Student: What surface of the target does this antibody cover?

Tutor: The target is a hydrogenase from unclassified Candidatus Bathyarchaeota, possibly just one domain of it. The antibody Fv covers its N-terminus, neighboring strands, one face of a helix and the C-terminal tail. The structures here are models, so every effect on binding is a prediction rather than a measurement.

Student: I have the sequences.

Target: MCLAVPGLVESVAGRTAVVDFGGVKREAVVDLMEPGAVKPGVYVLVHTGFVIQILDRREAEETLELWREVLRNVEPYGEL

Starting Fv, our first reference: VH: QVQLQESGPGLVAPSQSLSITCTVSGFSPTNPVDNWVRQPPGKGLEWLGMINSGGARIYNSALKSRLSISKDNSKSQVFLKMNSLHTDDTARYYCARGEGPDSLYWGQGTTLTVSS VL: DIVLTQSPASLSASVGETVTITCRASGNVLKAFAWYQQKQGKSPQLLVYYISNLADGVPSRFSGSGSGTQYSLKINSLQPDDFGSYYCQHFLFGPVTFGGGTKLEIK

Predicted complex (target, then binder):
């Protein structure tokens, strides 16, 4: 099982978005979303290198709160 | 095609430690995430933890003080260690690898009996 | 941690019937939600991912639905091969959790 993680879309070029996961930027494929729906400034849920959902503001905030809680439980010696 | 096989001690006394090895074979082209899941006899699935390709680890909150997950990429092996075993740790232990949106592979599991 | 409460715990039904299994989450799991099937003596297998996407090889008589905290798995026209246990699961980062399971028995 891979985890789904929230991020903020910074830019979109073709079939790929640059997503900011709190300072760490990675590319994600947008092919699972409706064309044009992924835009800079929206929050998204990413799984396995794919954008799988666009989040509204409330969903994004709840998800980020959970994400912060999880980070307190990550092993310190995991290659962060 | 990815294949997973668990290898463990079968029988362990209470208070001792468990070590189980998951050996992964086959192609893994992406950033895989390896998971440990257990199932006590006649009961449901319990997720134990995971390790990603970069070595980051997340554990079941109730068990994290007793769990350690590690890997050796040169041998394609993932390890589960659990300390301070109780009889209720008796279960079938599975490893599972996620590679994509719908890409999840399971081992056949290995049975651990903790006998007092 | 998000807790998944699955119901019913067990269910008996006849071939050809339609059954629905439900899963309630203690928090919104978004599309980070899946269903697993486990036949007796076998490893679990992915059945549905992202709420409603069928895994490869899964017959179209299976369907998943839901949003927020309420999710369902529906099996239309139940077949003998469908008996076994079913588990809901979330993977919204952090501790992954499974529902308690539903044992489906064919009359």

Tutor: Numbering runs sequentially along each chain. Antibody residues get a heavy-chain or light-chain label; the others are the target's.

Student: What about heavy-chain G98V with G100N?

Tutor: The first glycine grazes Met1 and Cys2, the second His47 and Thr48. The variant is predicted to bind far worse. No reliable pose emerges, so the cause is uncertain, though losing both glycines may restrict the loop.

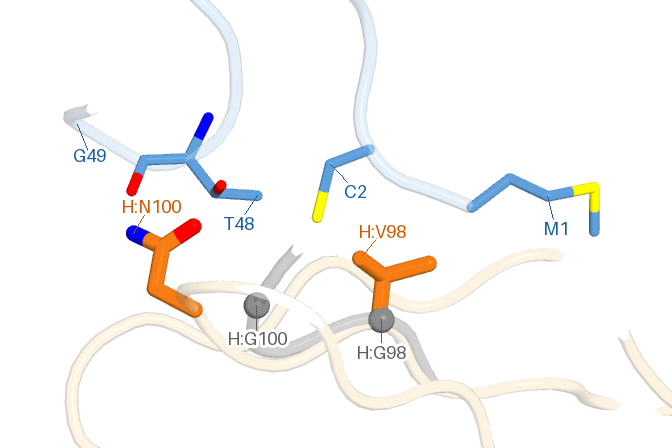
Heavy-chain G98V and G100N laid onto the reference pose near Met1, Cys2 and Thr48, with old side chains gray, new ones orange and target residues blue. Here and below, any dashes link polar atoms that lie close in one sampled model; the discussion ignores those that don't recur across predictions.

Student: And heavy-chain G98L with light-chain G94T?

Tutor: Heavy-chain Gly98 sits by Met1 and Cys2, while light-chain Gly94 brushes Leu3 and Val70. The predicted effect is strongly negative. The complex cannot be modeled confidently, and either change could be responsible.

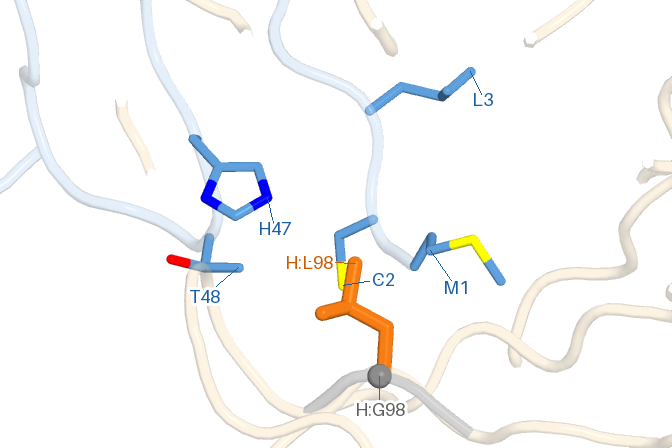
Heavy-chain G98L overlaid on the reference pose beside Met1, Cys2 and His47.

Student: What happens with heavy-chain G100R and P101G?

Tutor: The glycine hardly meets His47 and Thr48, but the proline rests against Thr48 and Phe50. This pair underperforms badly in silico, with no dependable pose. Removing the proline plausibly costs both packing and loop stiffness.

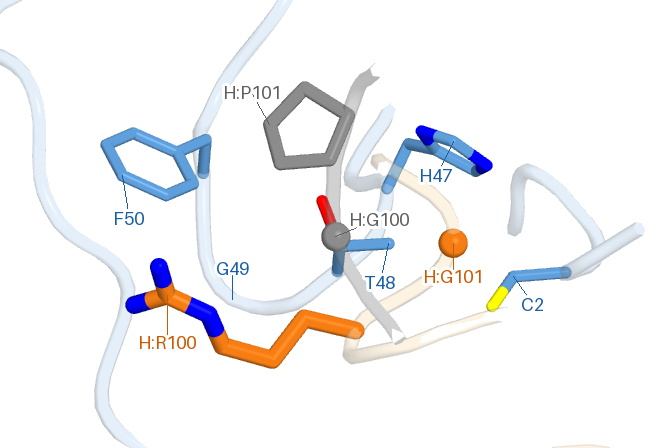
Heavy-chain G100R and P101G placed on the reference pose near His47, Thr48 and Phe50.

Student: How about heavy-chain L104Y alone?

Tutor: The leucine helps enclose Met1. The change is predicted to weaken binding greatly, and the pose is unresolved. A ring may fit poorly in these particular surroundings.

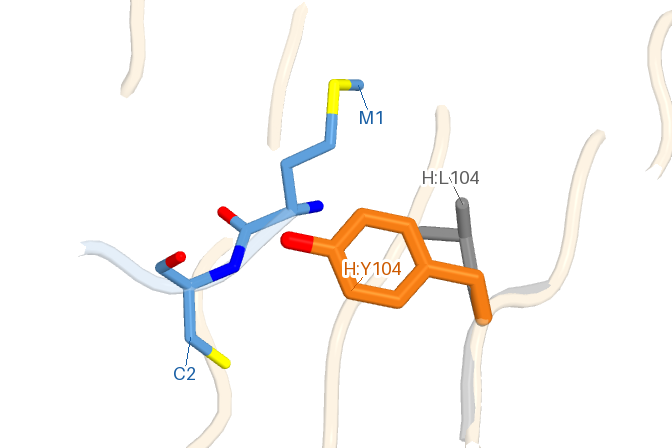
Heavy-chain L104Y overlaid on the reference pose by Met1 and Cys2.

Student: What of heavy-chain N35Y with light-chain Y50F and F93Y?

Tutor: Heavy-chain Asn35 hydrogen-bonds to the Met1 backbone. Light-chain Tyr50 hydrogen-bonds to His47 and touches Ile52. Light-chain Phe93 lies against Leu3, Val5, Pro6, Thr63, Leu66, Trp67 and Val70, and pairs its backbone with Ala4. The combination is predicted to be highly deleterious. Without a trustworthy pose, lost hydrogen bonds and added bulk are only suspects.

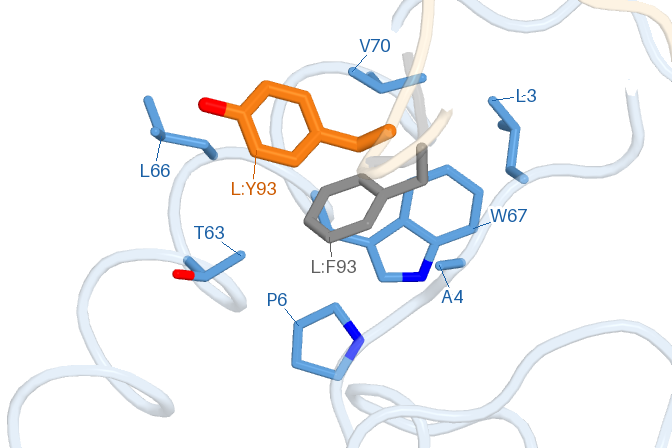
Light-chain F93Y among Leu3, Pro6, Leu66, Trp67 and Val70.

Student: And heavy-chain L104F?

Tutor: This again replaces the leucine against Met1. The variant is predicted to bind much worse, with no convincing pose. Since phenylalanine fares like tyrosine on this reference, the ring seems a likelier problem than the hydroxyl.

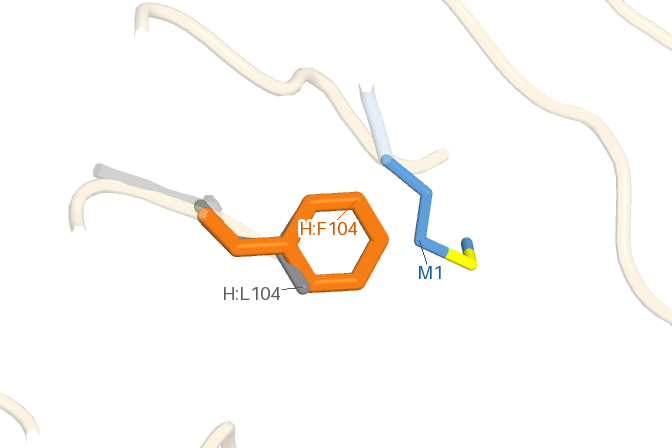
Heavy-chain L104F laid onto the reference pose beside Met1.

Student: What does light-chain F93G do?

Tutor: It removes the ring lying between the target's N-terminal segment and helix residues such as Leu66 and Trp67. The variant outperforms the reference by a wide margin in silico and replaces it. The backbone hydrogen bond with Ala4 survives and light-chain Leu92 reaches Thr63, although heavy-chain Pro101 loses Thr48 and light-chain Leu30 loses Leu55. The ring probably crowded the site, and glycine may let the loop settle. Touching many residues need not mean fitting well.

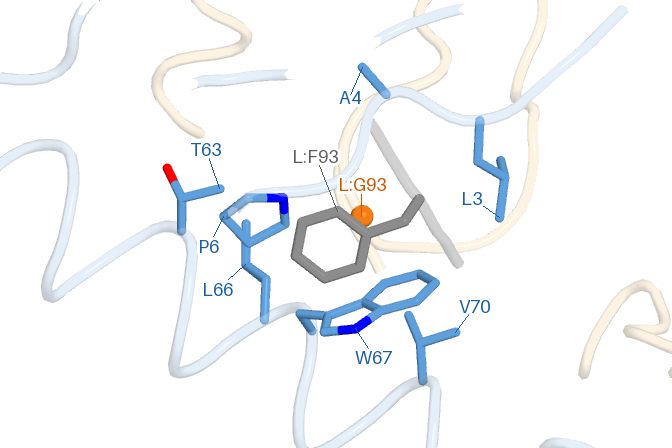
Light-chain F93G near Ala4, Thr63, Leu66 and Trp67.

Student: How about heavy-chain A56Y with light-chain L30T and G94L?

Tutor: Heavy-chain Ala56 skims Val74 and Glu75. Light-chain Leu30 leans on Leu45, Gln53 and Glu59, and light-chain Gly94 grazes Leu3 and Val70. Together they are predicted to weaken binding sharply. The tyrosine reaches Pro76 and the new leucine presses on Leu3 and Val70, but the threonine makes little contact. Packing on Leu45, Phe50 and Glu75 is lost elsewhere too, which may outweigh the additions.

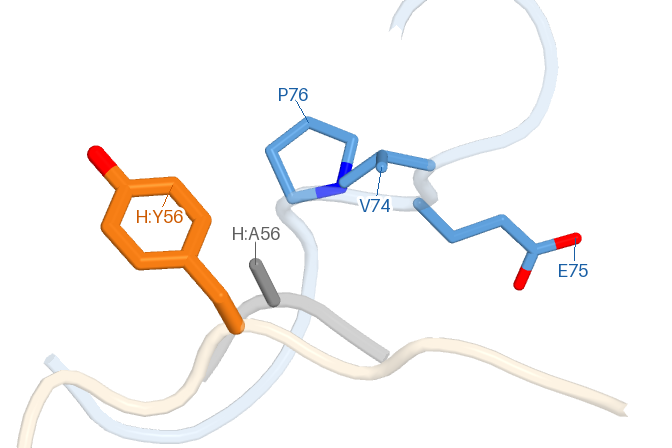
Heavy-chain A56Y beside Val74, Glu75 and Pro76.

Student: And heavy-chain G98E?

Tutor: That glycine only brushes Met1 and Cys2. The change is predicted to be neutral, so the reference stays. Glutamate hydrogen-bonds to both residues' backbones and touches Thr48, but heavy-chain Asn35 loses its own bond to Met1, and some packing on Met1 and Leu3 rearranges or disappears. It looks like an even trade.

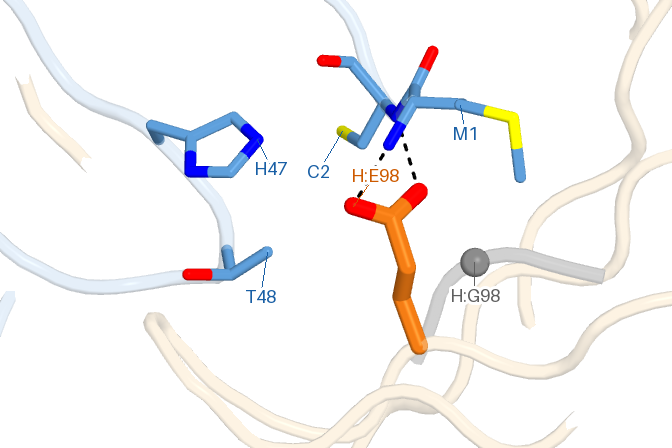
Heavy-chain G98E with Met1, Cys2, His47 and Thr48.

Student: What about heavy-chain V33T with light-chain L92I?

Tutor: The valine touches Cys2, and the leucine covers Leu45, Thr63 and Leu66. The pair is predicted to be beneficial and becomes the reference. Threonine makes only glancing contact with Met1 and Cys2, while isoleucine keeps the leucine's partners. These contacts don't explain the gain, and neither change can take the credit.

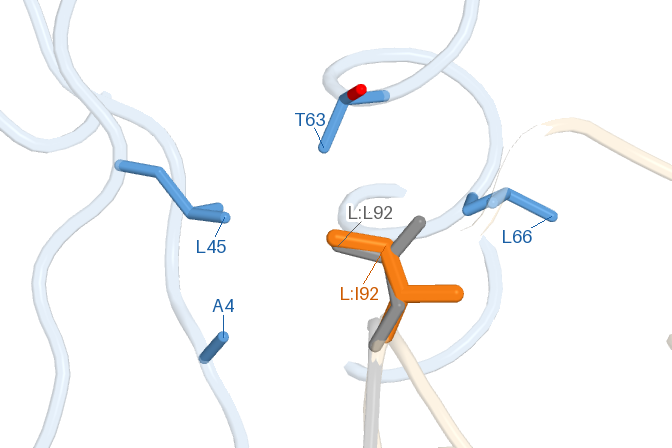
Light-chain L92I against Leu45, Thr63 and Leu66.

Student: And light-chain N28D, L30I and I92L?

Tutor: Light-chain Asn28 sits at the edge of Glu59 and Glu62. Light-chain Leu30 meets Leu45, Gln53 and Glu59, and light-chain Ile92 meets Leu45, Thr63 and Leu66. This variant underperforms heavily in silico. Aspartate puts a negative charge near Glu59, the new isoleucine misses Glu59, and the restored leucine misses Leu66. The pose shifts, and light-chain Lys31 loses its backbone hydrogen bond to Gln53. Charge repulsion is a plausible contributor.

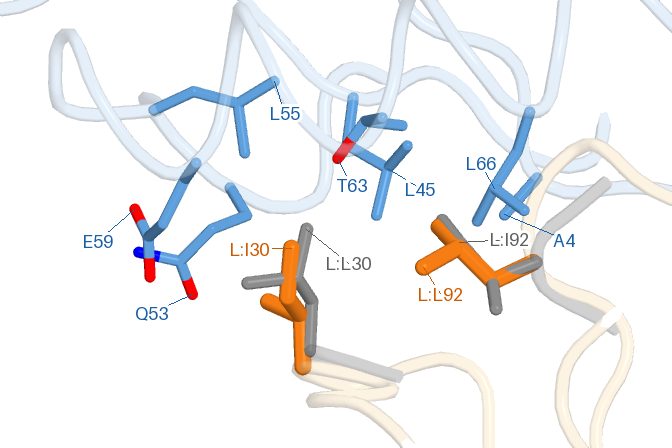
Light-chain L30I and I92L near Leu45, Gln53, Glu59 and Leu66.

Student: What if heavy-chain T33V joins light-chain I92L and G94A?

Tutor: The threonine is barely against Met1 and Cys2, the isoleucine covers Leu45, Thr63 and Leu66, and the glycine skims Leu3 and Val70. The predicted effect is negligible, and the reference stands. Valine regains Cys2, leucine keeps the isoleucine's partners, and alanine just reaches Val70. Either alanine offsets the reversions, or those positions care little about such similar shapes.

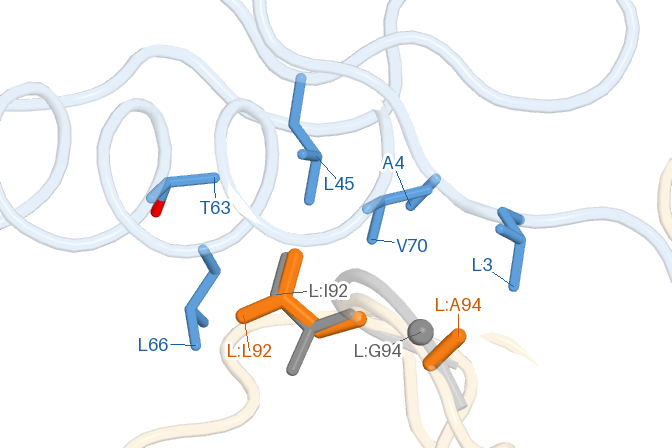
Light-chain I92L and G94A near Leu3, Leu45, Leu66 and Val70.

Student: How about heavy-chain G98T and L104Y with light-chain G94A?

Tutor: Heavy-chain Gly98 grazes Met1 and Cys2, heavy-chain Leu104 rests on Met1, and light-chain Gly94 brushes Leu3 and Val70. The variant is predicted to bind better and becomes the reference. Threonine fits against Met1 and Cys2 and hydrogen-bonds to the Met1 backbone. Tyrosine leaves Met1 and skims His47, alanine stays peripheral, and light-chain Val96 now touches Met1. Threonine may fill in for the departed leucine, which could explain why tyrosine is now tolerated, though no change is isolated.

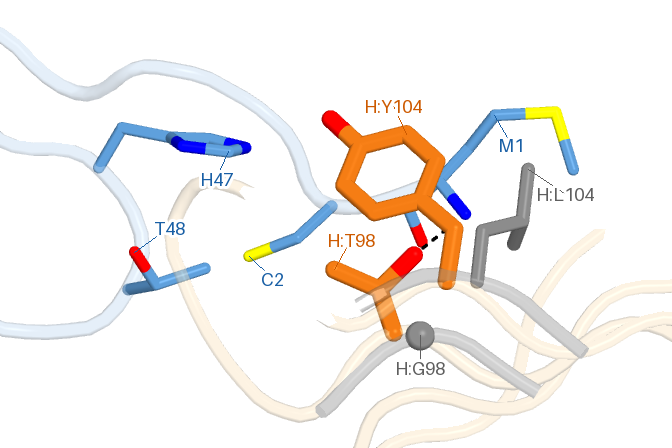
Heavy-chain G98T and L104Y around Met1, Cys2 and His47.

Student: And heavy-chain N35F, M50F and T98Y?

Tutor: The asparagine and threonine both hydrogen-bond to the Met1 backbone, and the methionine touches Met1 and Leu3. The predicted effect is negative. Heavy-chain Phe35 still touches Met1, heavy-chain Phe50 keeps only Leu3, and the tyrosine lies along Cys2 and Thr48 and bonds to His47. Both hydrogen bonds to Met1 vanish, as does its contact with heavy-chain Trp106, suggesting a poorer pocket.

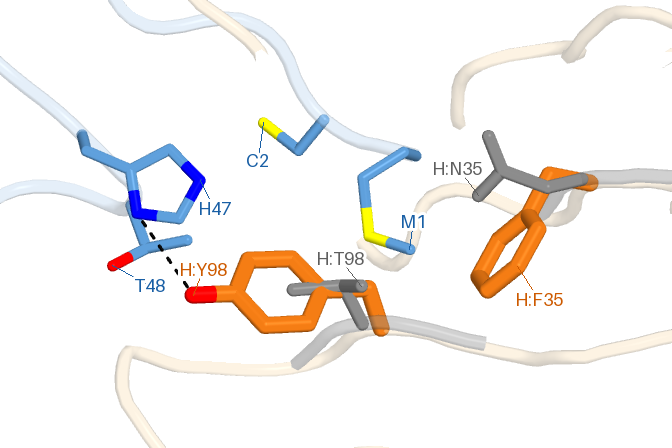
Heavy-chain T98Y and N35F near Met1, Cys2, His47 and Thr48.

Student: What about heavy-chain T98M and G100T with light-chain G93F?

Tutor: Heavy-chain Thr98 bonds to Met1 and touches Cys2, heavy-chain Gly100 grazes Thr48, and light-chain Gly93 skims Leu3 and Val70. The set is predicted to be strongly deleterious. Methionine spreads to His47 and Thr48 but loses the hydrogen bond, and the new threonine adds little. Phenylalanine rests on Leu66, which light-chain Ile92 no longer reaches. Renewed crowding would fit the earlier result at this position, though the other changes may contribute.

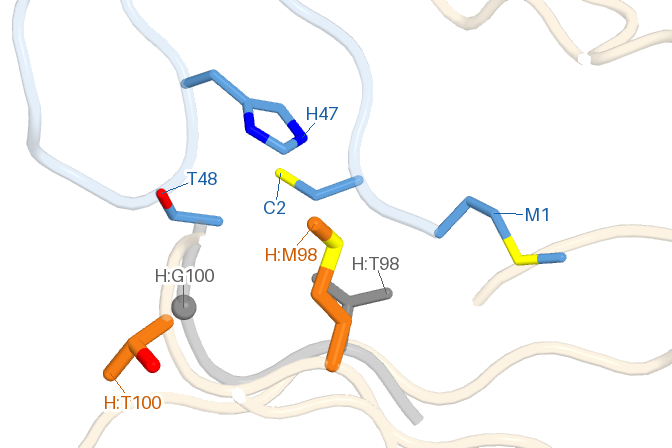
Heavy-chain T98M and G100T beside Met1, Cys2, His47 and Thr48.

Student: Which design comes out best overall?

Tutor: The one carrying heavy-chain V33T, G98T and L104Y with light-chain L92I, F93G and G94A. It is predicted to bind far better than the start, with a confidently modeled interface.

Its sequence: VH: QVQLQESGPGLVAPSQSLSITCTVSGFSPTNPTDNWVRQPPGKGLEWLGMINSGGARIYNSALKSRLSISKDNSKSQVFLKMNSLHTDDTARYYCARTEGPDSYYWGQGTTLTVSS VL: DIVLTQSPASLSASVGETVTITCRASGNVLKAFAWYQQKQGKSPQLLVYYISNLADGVPSRFSGSGSGTQYSLKINSLQPDDFGSYYCQHFIGAPVTFGGGTKLEIK

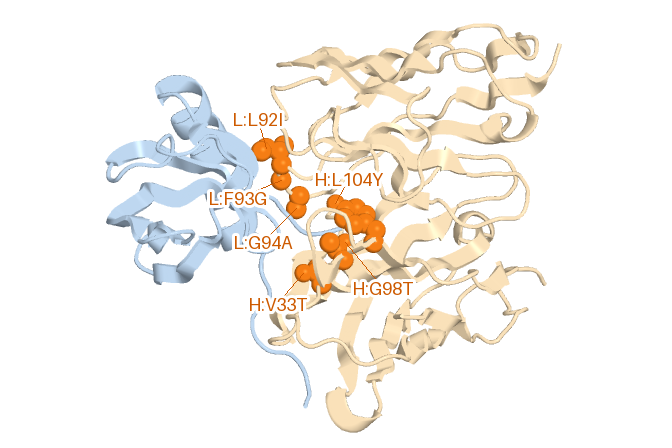
The final complex, with the target pale blue, the binder pale orange and side chains that differ from the start as orange spheres.

Student: So what does this target want from a binder?

Tutor: The predictions favor a hydrophobic pocket for Met1, lined by heavy-chain Val37, Met50 and Trp106 and light-chain Val96 and Phe98, with small polar heavy-chain Asn35 and Thr98 bonding to its backbone. Light-chain Phe91 covers Leu3 and His47 and pairs with the Ala4 backbone, while light-chain Tyr50 bonds to His47. Aliphatic side chains at light-chain 30 and 92 suit the Leu45 patch, heavy-chain Pro101 meets Phe50 of the target, and heavy-chain Arg57 holds Glu75.

The clearest preference is for glycine at light-chain 93. The predictions argue against a ring there and, less certainly because the changes come in groups, against enlarging heavy-chain Gly100, trading Met1's hydrogen bonds for bulk, or placing negative charge near Glu59.